Biochemist: The target is the type III secretion system effector delivery regulator TyeA domain-containing protein from Gammaproteobacteria: MAYGPSELTGAVIALLEKRWVGVAEVQALLEPLPLADVARQIHFFRELKRLYRLLPVEVFGDDEQRQNLLNACQMALDLAIEREEEQQHGLG

The starting binder is a nanobody, numbered sequentially along its chain: QWQLVESGGGLVQAGGSLRLSCTASGFTSDFIVTGWYRQTAGNEREWVAFIKVSGRTRYADSVKGRFTISRDNAKNTVYLQMNSLKPEDTAVYYCATAVIEGFDVYFYWGQGTPVTVSS

Predicted starting complex, target first:
Amino acid sequence: MAYGPSELTGAVIALLEKRWVGVAEVQALLEPLPLADVARQIHFFRELKRLYRLLPVEVFGDDEQRQNLLNACQMALDLAIEREEEQQHGLG
Amino acid sequence: QWQLVESGGGLVQAGGSLRLSCTASGFTSDFIVTGWYRQTAGNEREWVAFIKVSGRTRYADSVKGRFTISRDNAKNTVYLQMNSLKPEDTAVYYCATAVIEGFDVYFYWGQGTPVTVSS
Repeated sequence: MAYGPSELTGAVIALLEKRWVGVAEVQALLEPLPLADVARQIHFFRELKRLYRLLPVEVFGDDEQRQNLLNACQMALDLAIEREEEQQHGLG
Repeated sequence: QWQLVESGGGLVQAGGSLRLSCTASGFTSDFIVTGWYRQTAGNEREWVAFIKVSGRTRYADSVKGRFTISRDNAKNTVYLQMNSLKPEDTAVYYCATAVIEGFDVYFYWGQGTPVTVSS
């Protein structure tokens, strides 16, 4: 299934409606995109964290819910950075 | 190139009503959330209400039951219906929206529309 910008916007909106979000749900936002584009994943997860910091807390319901989303995004970002480092490995 | 334009502000007596409009132009992407804020002189902007693209709405406690936010997608416009206005509602009202374009997040603000509620 092709994943365009409007589908990405819809998926981000769907996360804002959840009571709990884990790292897997954040990673799934970009799952339809080619895995080889890890730099884009890193950029997007940074932008998503910025979005969640800038939105009023009432969008999330409470601050605990906002922190849950921020933590999940940070974990997804950390894993993407690790994958980027691993992709650069393989020539001895 | 992206613009949000507020309109509908003005002078109204306490107990009266106004409807503010926020029209987006130049946008080709879906909005994540659109909200209304207000600001009095010397103070920070205060959140008033928002509407998510899902249609879900939330309001600040100070306006609950008096203000209603709604959206007309055909006109690319978000409205704030303000009823039972009080002098304390006097402020410059701003609309703001969050948008994803490609893999970037953007926030846009309108120019503001002044509302004065006389006693």

Structural biologist: All the structures and binding effects we discuss are predicted, and none is measured.

Biochemist: Does glutamate in place of the binder's Phe103 tend to improve or spoil binding?

Structural biologist: It is predicted to spoil it badly. This CDR3 ring lies against the target's Leu8, Leu30, Leu33, Arg40 and Phe44, while its backbone hydrogen-bonds to His43. With glutamate, the binder cannot be placed reliably, probably because a charge suits that largely hydrophobic patch poorly.

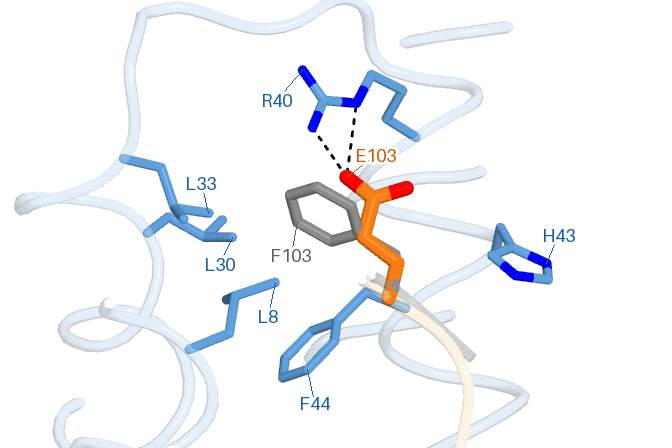
Glutamate (orange) in place of the binder's Phe103 (gray), with target residues including Leu8, Leu30, Leu33 and Phe44 in blue. Here and below, any dashes link polar atoms that lie close in one sampled model; some don't hold up in repeat predictions, and the text doesn't count them.

Biochemist: Is glycine in place of Ser54, in CDR2, harmful or helpful?

Structural biologist: Neither, according to the prediction. Serine only grazes the target's Glu17, and glycine makes no lasting contact, so there seems little to lose. The binder's Val33 picks up the target's Leu55, but the starting design remains the parent.

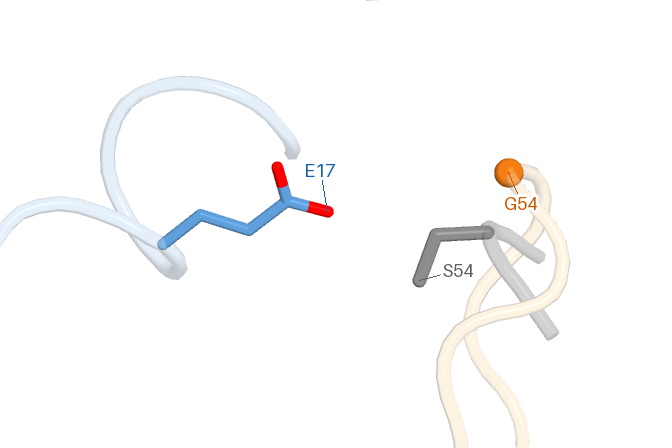
Glycine in place of Ser54, with the target's Glu17.

Biochemist: Does threonine in place of Phe107, in CDR3, reduce binding?

Structural biologist: Yes, it reduces predicted binding. Phenylalanine rests on the target's Leu55, whereas threonine merely brushes Arg50, Leu51 and Leu54. It is probably too short and polar to cover these leucines.

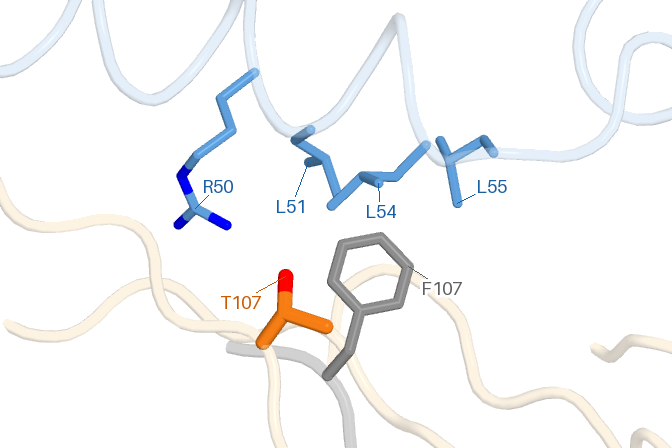
Threonine in place of Phe107, with the target's Arg50, Leu51, Leu54 and Leu55.

Biochemist: Does tyrosine in place of Ile100 improve binding or spoil it?

Structural biologist: It is expected to spoil it severely. This CDR3 isoleucine sits against Val12 on a target helix, and the tyrosine design finds no dependable binding position. The larger ring may not fit there.

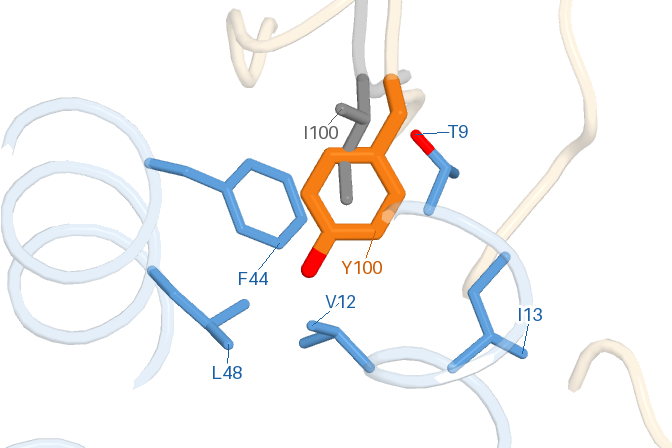
Tyrosine in place of Ile100, with the target's Thr9, Val12, Ile13, Phe44 and Leu48.

Biochemist: Is proline in place of Val105, also in CDR3, harmful or helpful?

Structural biologist: Helpful, the prediction says, and this design becomes the parent. Valine touches the target's Glu47 and Leu51, with backbone hydrogen bonds to Glu47 and Arg50. Proline gives up those bonds and nestles against Phe44, Glu47 and Leu48. Its ring restricts the backbone, which may shape the loop to this helix. Elsewhere, the binder's Val33 and Ala98 gain the target's Leu55 and Leu51, respectively. The binder's Ile100 shifts from the target's Val12 to Thr9, and Phe103 loses the target's Arg40 and Phe44.

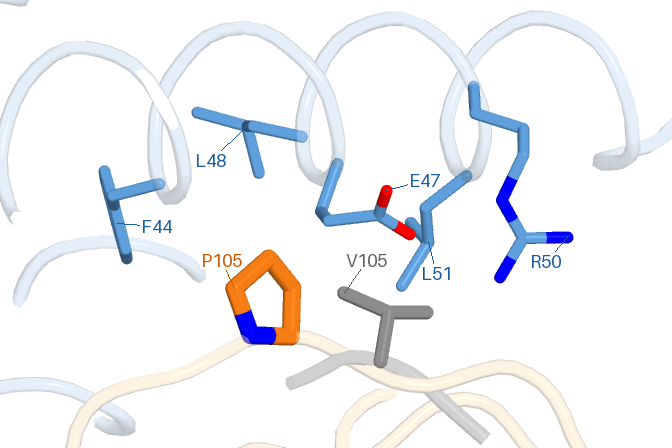
Proline in place of Val105, with the target's Phe44, Glu47, Leu48, Arg50 and Leu51.

Biochemist: Does aspartate in place of Lys52, in CDR2, reduce binding?

Structural biologist: Yes, computed binding falls. Lysine forms a salt bridge with the target's Glu17, lies against Val59 and hydrogen-bonds to its backbone. Aspartate keeps none of this, presumably because it is short and shares the glutamate's charge.

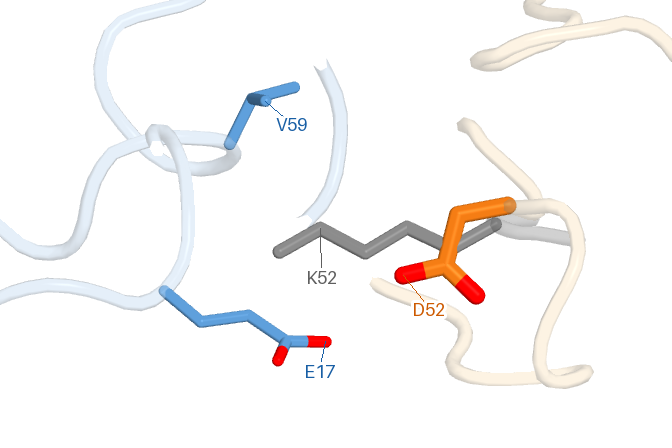
Aspartate in place of Lys52, with the target's Glu17 and Val59.

Biochemist: And does threonine in place of Lys52 tend to improve or spoil it?

Structural biologist: It too tends to spoil predicted binding. Threonine loses the target's Glu17 and Val59, and although the binder's Arg56 takes over the bond to the Val59 backbone and CDR3 contacts shift, that does not compensate. Since a neutral residue also suffers, losing lysine's reach and positive charge is a likelier cause than repulsion alone.

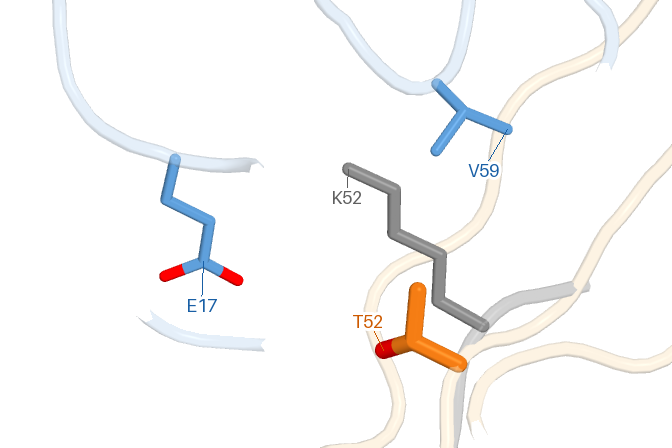
Threonine in place of Lys52, with the target's Glu17 and Val59.

Biochemist: Is tryptophan in place of Ile100 harmful or helpful?

Structural biologist: Very harmful, by the prediction. The parent's isoleucine meets the target's Leu8 and Thr9, but tryptophan lands on Phe44, Glu47, Leu48 and Leu51, the surface used by the binder's Pro105. Despite some gains elsewhere, the binder's Val33, Trp47 and Ala98 all lose contacts. Together with tyrosine, this suggests that large rings here unseat the binder.

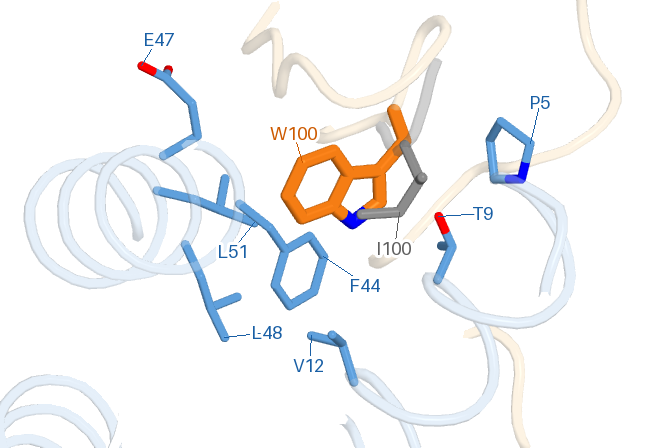
Tryptophan in place of Ile100, with target residues including Thr9, Phe44, Glu47, Leu48 and Leu51.

Biochemist: Does leucine in place of Phe107 reduce binding?

Structural biologist: No, it increases predicted binding, and Leu107 joins Pro105 in the parent. Phenylalanine covers the target's Leu54 and Leu55, while leucine settles against Leu51 and Leu54. The binder's Phe103 also trades the target's Pro5 for Arg40, and Asp104 gains a hydrogen bond to the target's His43. Considering threonine too, the site seems to need a sizeable hydrophobic group, with leucine fitting better than a flat ring.

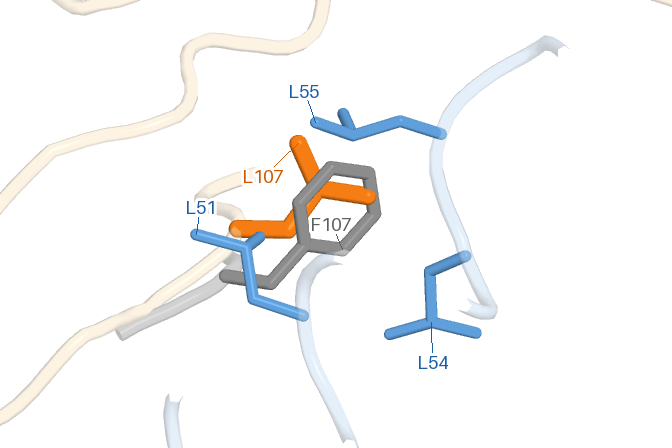
Leucine in place of Phe107, with the target's Leu51, Leu54 and Leu55.

Biochemist: Would arginine in place of Phe103 improve or spoil binding?

Structural biologist: It is predicted to spoil it greatly. The ring's packing against the target's Leu8, Leu30, Leu33 and Arg40 disappears. Arginine hydrogen-bonds to the target's Tyr3 backbone and, through its own backbone, to Arg40, but brings like charges together. A new salt bridge from the binder's Asp104 to Arg40 does not rescue it. With either charge faring badly, lost hydrophobic packing is the likely common cause.

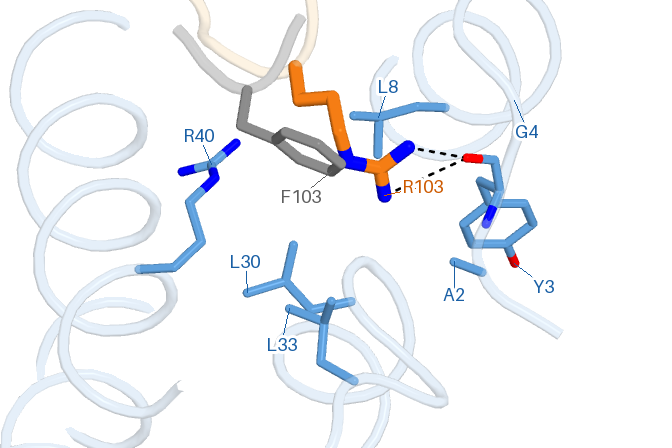
Arginine in place of Phe103, with target residues including Tyr3, Leu8, Leu30, Leu33 and Arg40.

Biochemist: Is tyrosine in place of Phe103 harmful or helpful?

Structural biologist: Neither, as modelled, so the parent keeps phenylalanine. Tyrosine loses the target's Leu30 but retains Leu8, Leu33 and Arg40. The aromatic ring seems to be what matters, and the hydroxyl is tolerated.

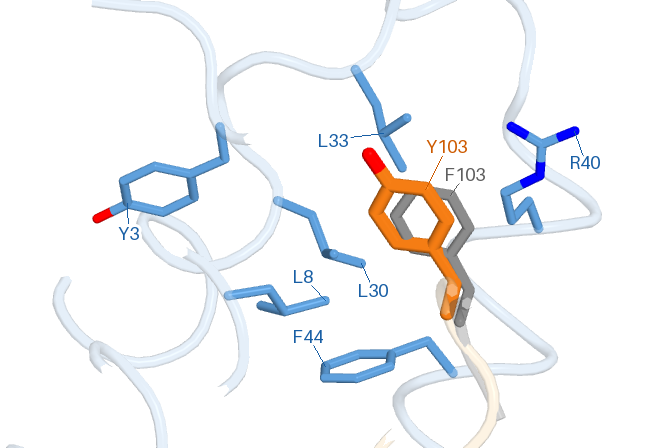
Tyrosine in place of Phe103, with target residues including Leu8, Leu30, Leu33 and Arg40.

Biochemist: Does asparagine in place of Asp30, in CDR1, reduce binding?

Structural biologist: No, predicted binding holds, and the parent is unchanged. Aspartate skims the target's Thr9, while asparagine leans on it and hydrogen-bonds to Ser6. Losses in CDR3, including the bond from Asp104 to the target's His43, may offset that gain.

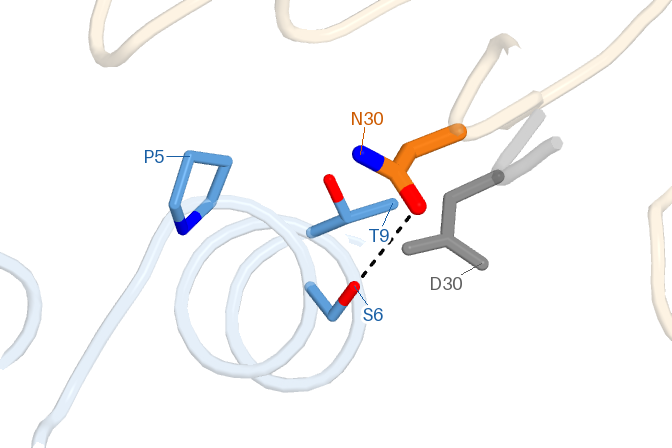
Asparagine in place of Asp30, with the target's Pro5, Ser6 and Thr9.

Biochemist: Does alanine in place of Val33, also in CDR1, tend to improve or spoil binding?

Structural biologist: It spoils computed binding by a wide margin. Valine reaches the target's Leu55, and alanine has no persistent contact. That loss alone hardly explains so large an effect, though valine might also support the neighbouring binder loops.

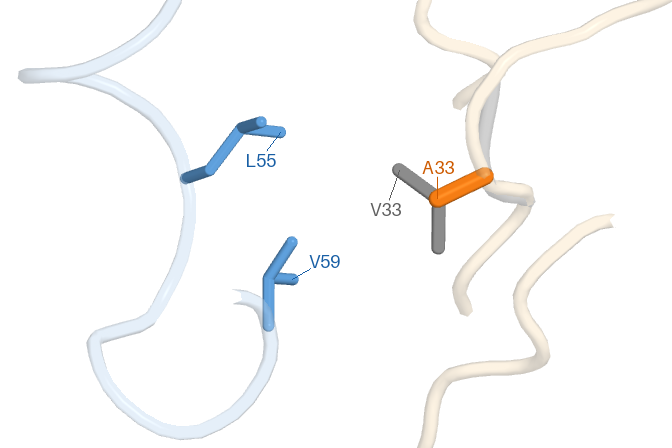
Alanine in place of Val33, with the target's Leu55 and Val59.

Biochemist: Is glycine in place of Val53, in CDR2, harmful or helpful?

Structural biologist: Helpful, in the prediction, so the parent now carries Gly53 as well. Valine's contact with the target's Ile13 nearly vanishes, and Asp104 loses its bond to the target's His43. However, the binder's Lys52 gains a hydrogen bond to the target's Leu16 backbone, and Ser54 now touches and hydrogen-bonds to the target's Glu17. A small, flexible glycine may let its neighbours settle closer.

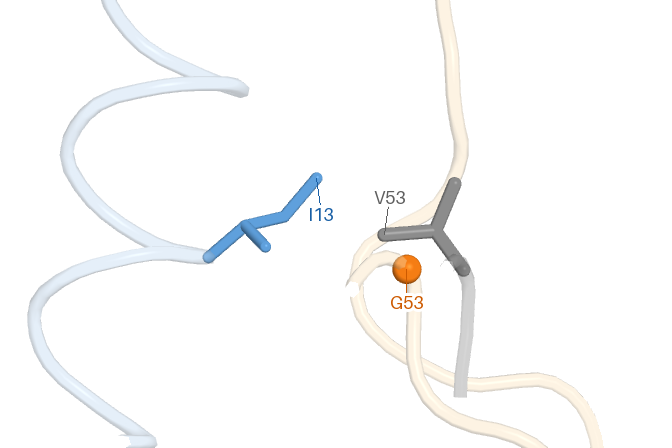
Glycine in place of Val53, with the target's Ile13.

Biochemist: Does aspartate in place of Gly102, in CDR3, reduce binding?

Structural biologist: No, binding is expected to hold, and the parent keeps glycine. It scarcely reaches the target's Pro5, and aspartate finds no stable partner, so this position seems to contribute little directly.

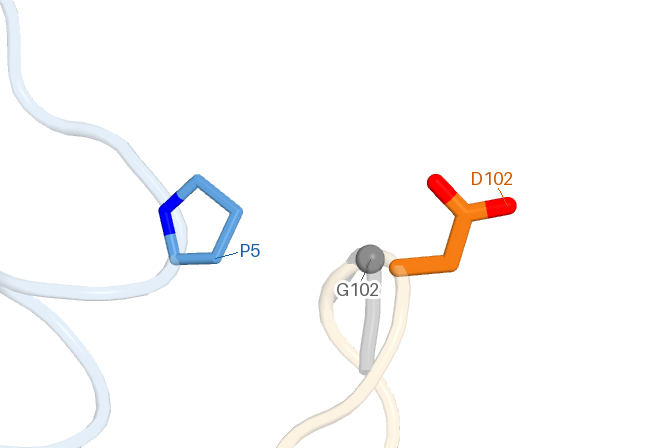
Aspartate in place of Gly102, with the target's Pro5.

Biochemist: Does histidine in place of Arg56, in CDR2, improve or spoil binding?

Structural biologist: It seems to do neither in the prediction, so arginine stays. Its salt bridge with the target's Glu17 gives way to a glancing touch. The bridge may be dispensable because the binder's Lys52 and Ser54 already engage that glutamate.

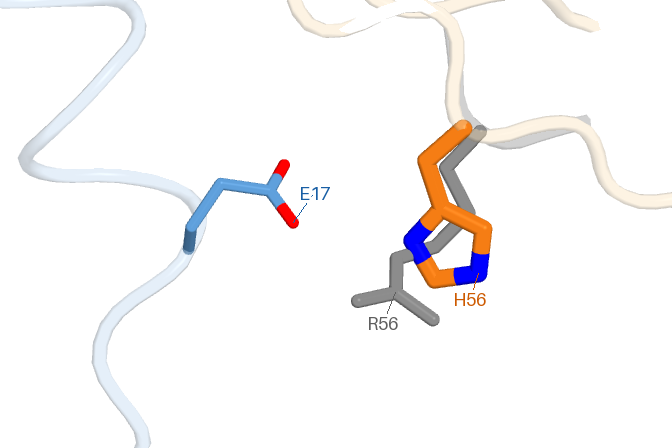
Histidine in place of Arg56, with the target's Glu17.

Biochemist: Is phenylalanine in place of Asp104, in CDR3, harmful or helpful?

Structural biologist: Neither, as computed, and the mutation is not carried forward. The parent's aspartate makes only faint contact with the target's His43, whereas phenylalanine lies against His43 and Phe44. The contacts don't explain why this added packing brings no benefit.

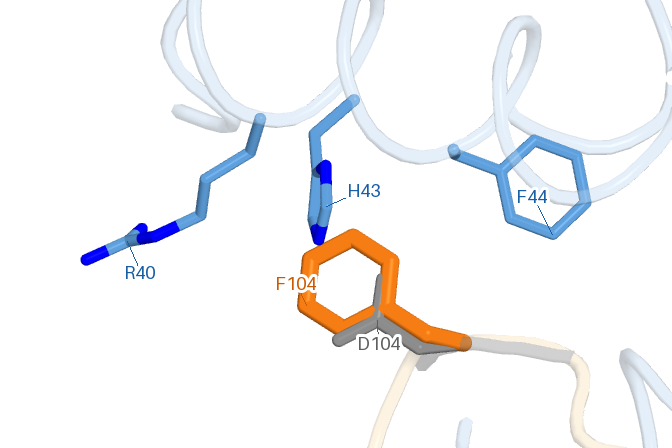
Phenylalanine in place of Asp104, with the target's Arg40, His43 and Phe44.

Biochemist: Does lysine in place of the binder's Arg58, in CDR2, reduce binding?

Structural biologist: No, modelled binding holds, and the parent stays the same. Arginine just brushes the target's Glu58, while lysine rests against it and hydrogen-bonds to its backbone. The charge is conserved, and the new bond may do little more than replace one to water.

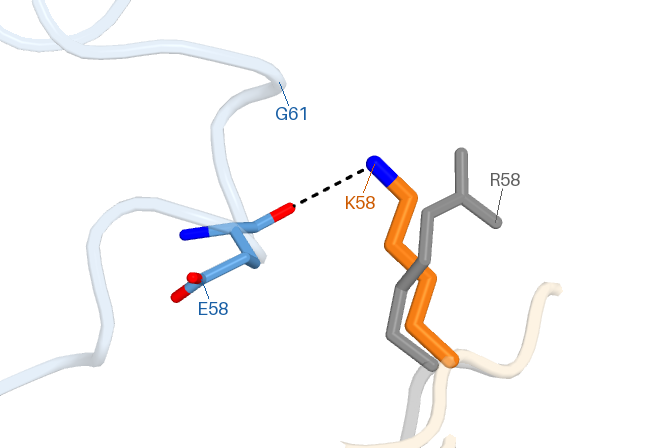
Lysine in place of Arg58, with the target's Glu58 and Gly61.

Biochemist: Does threonine in place of Tyr106, in CDR3, tend to improve or spoil binding?

Structural biologist: It is predicted to do neither, so tyrosine remains. Both residues hardly reach the target's Leu51, suggesting a peripheral side chain. The binder's Ile100 moves from the target's Thr9 to Val12, and Asp104 regains its bond to the target's His43, with no clear net effect.

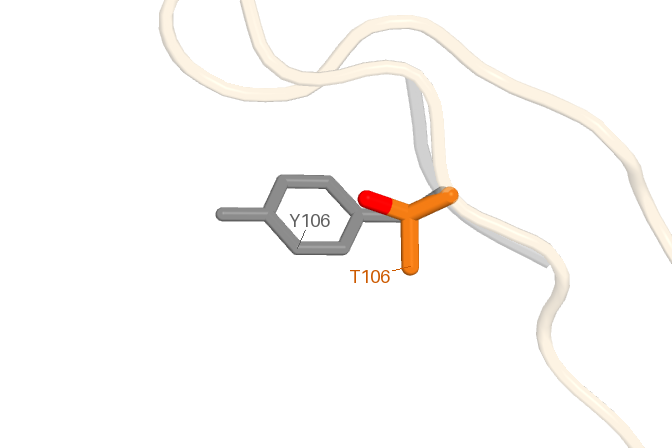
Threonine in place of Tyr106, with no target residue near enough to be shown.

Biochemist: Which design is best overall?

Structural biologist: The one with glycine in place of Val53, proline in place of Val105 and leucine in place of Phe107. It is predicted to bind far better than the start, with a confidently modelled interface.

Its sequence is: QWQLVESGGGLVQAGGSLRLSCTASGFTSDFIVTGWYRQTAGNEREWVAFIKGSGRTRYADSVKGRFTISRDNAKNTVYLQMNSLKPEDTAVYYCATAVIEGFDPYLYWGQGTPVTVSS

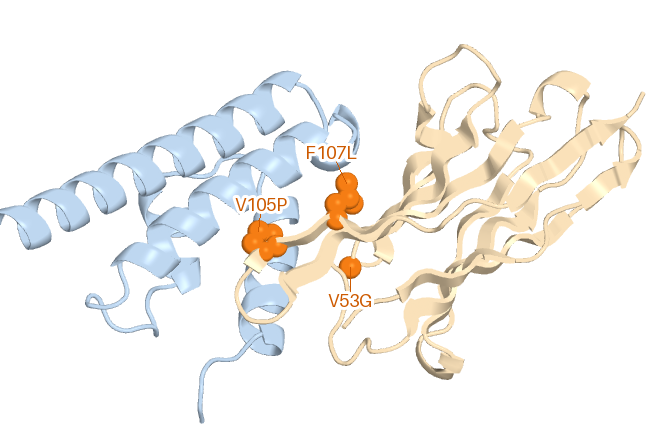
The whole final complex, with the target in pale blue, the binder in pale orange and the side chains that differ from the start as orange spheres.

Biochemist: What does this target want from a binder?

Structural biologist: The predictions favor a hydrophobic CDR3 fitted to the target's helices. That means an aromatic ring at binder position 103 against the target's Leu8 and Leu33, isoleucine at 100 against Leu8 and Thr9, proline at 105 against Phe44, Glu47, Leu48 and Leu51, and leucine at 107 against Leu54. Beside these, the binder's Val33 covers the target's Leu55. The binder's Trp47 and Phe50 meet the target's Pro56, Glu58 and Val59, although no mutation tests their importance.

In CDR2, the predictions favor a long, positive lysine at 52 for the target's Glu17 and nearby backbone, with glycine next to it at 53. Binder positions 30, 54, 56, 58, 102, 104 and 106 each tolerate the one alternative tried, and extra contacts there bring no clear gain. The changes to avoid, on these predictions, are a charge at 103, a large ring at 100, a short replacement for Lys52, and small side chains at 33 or 107 that fall short of the target's leucines.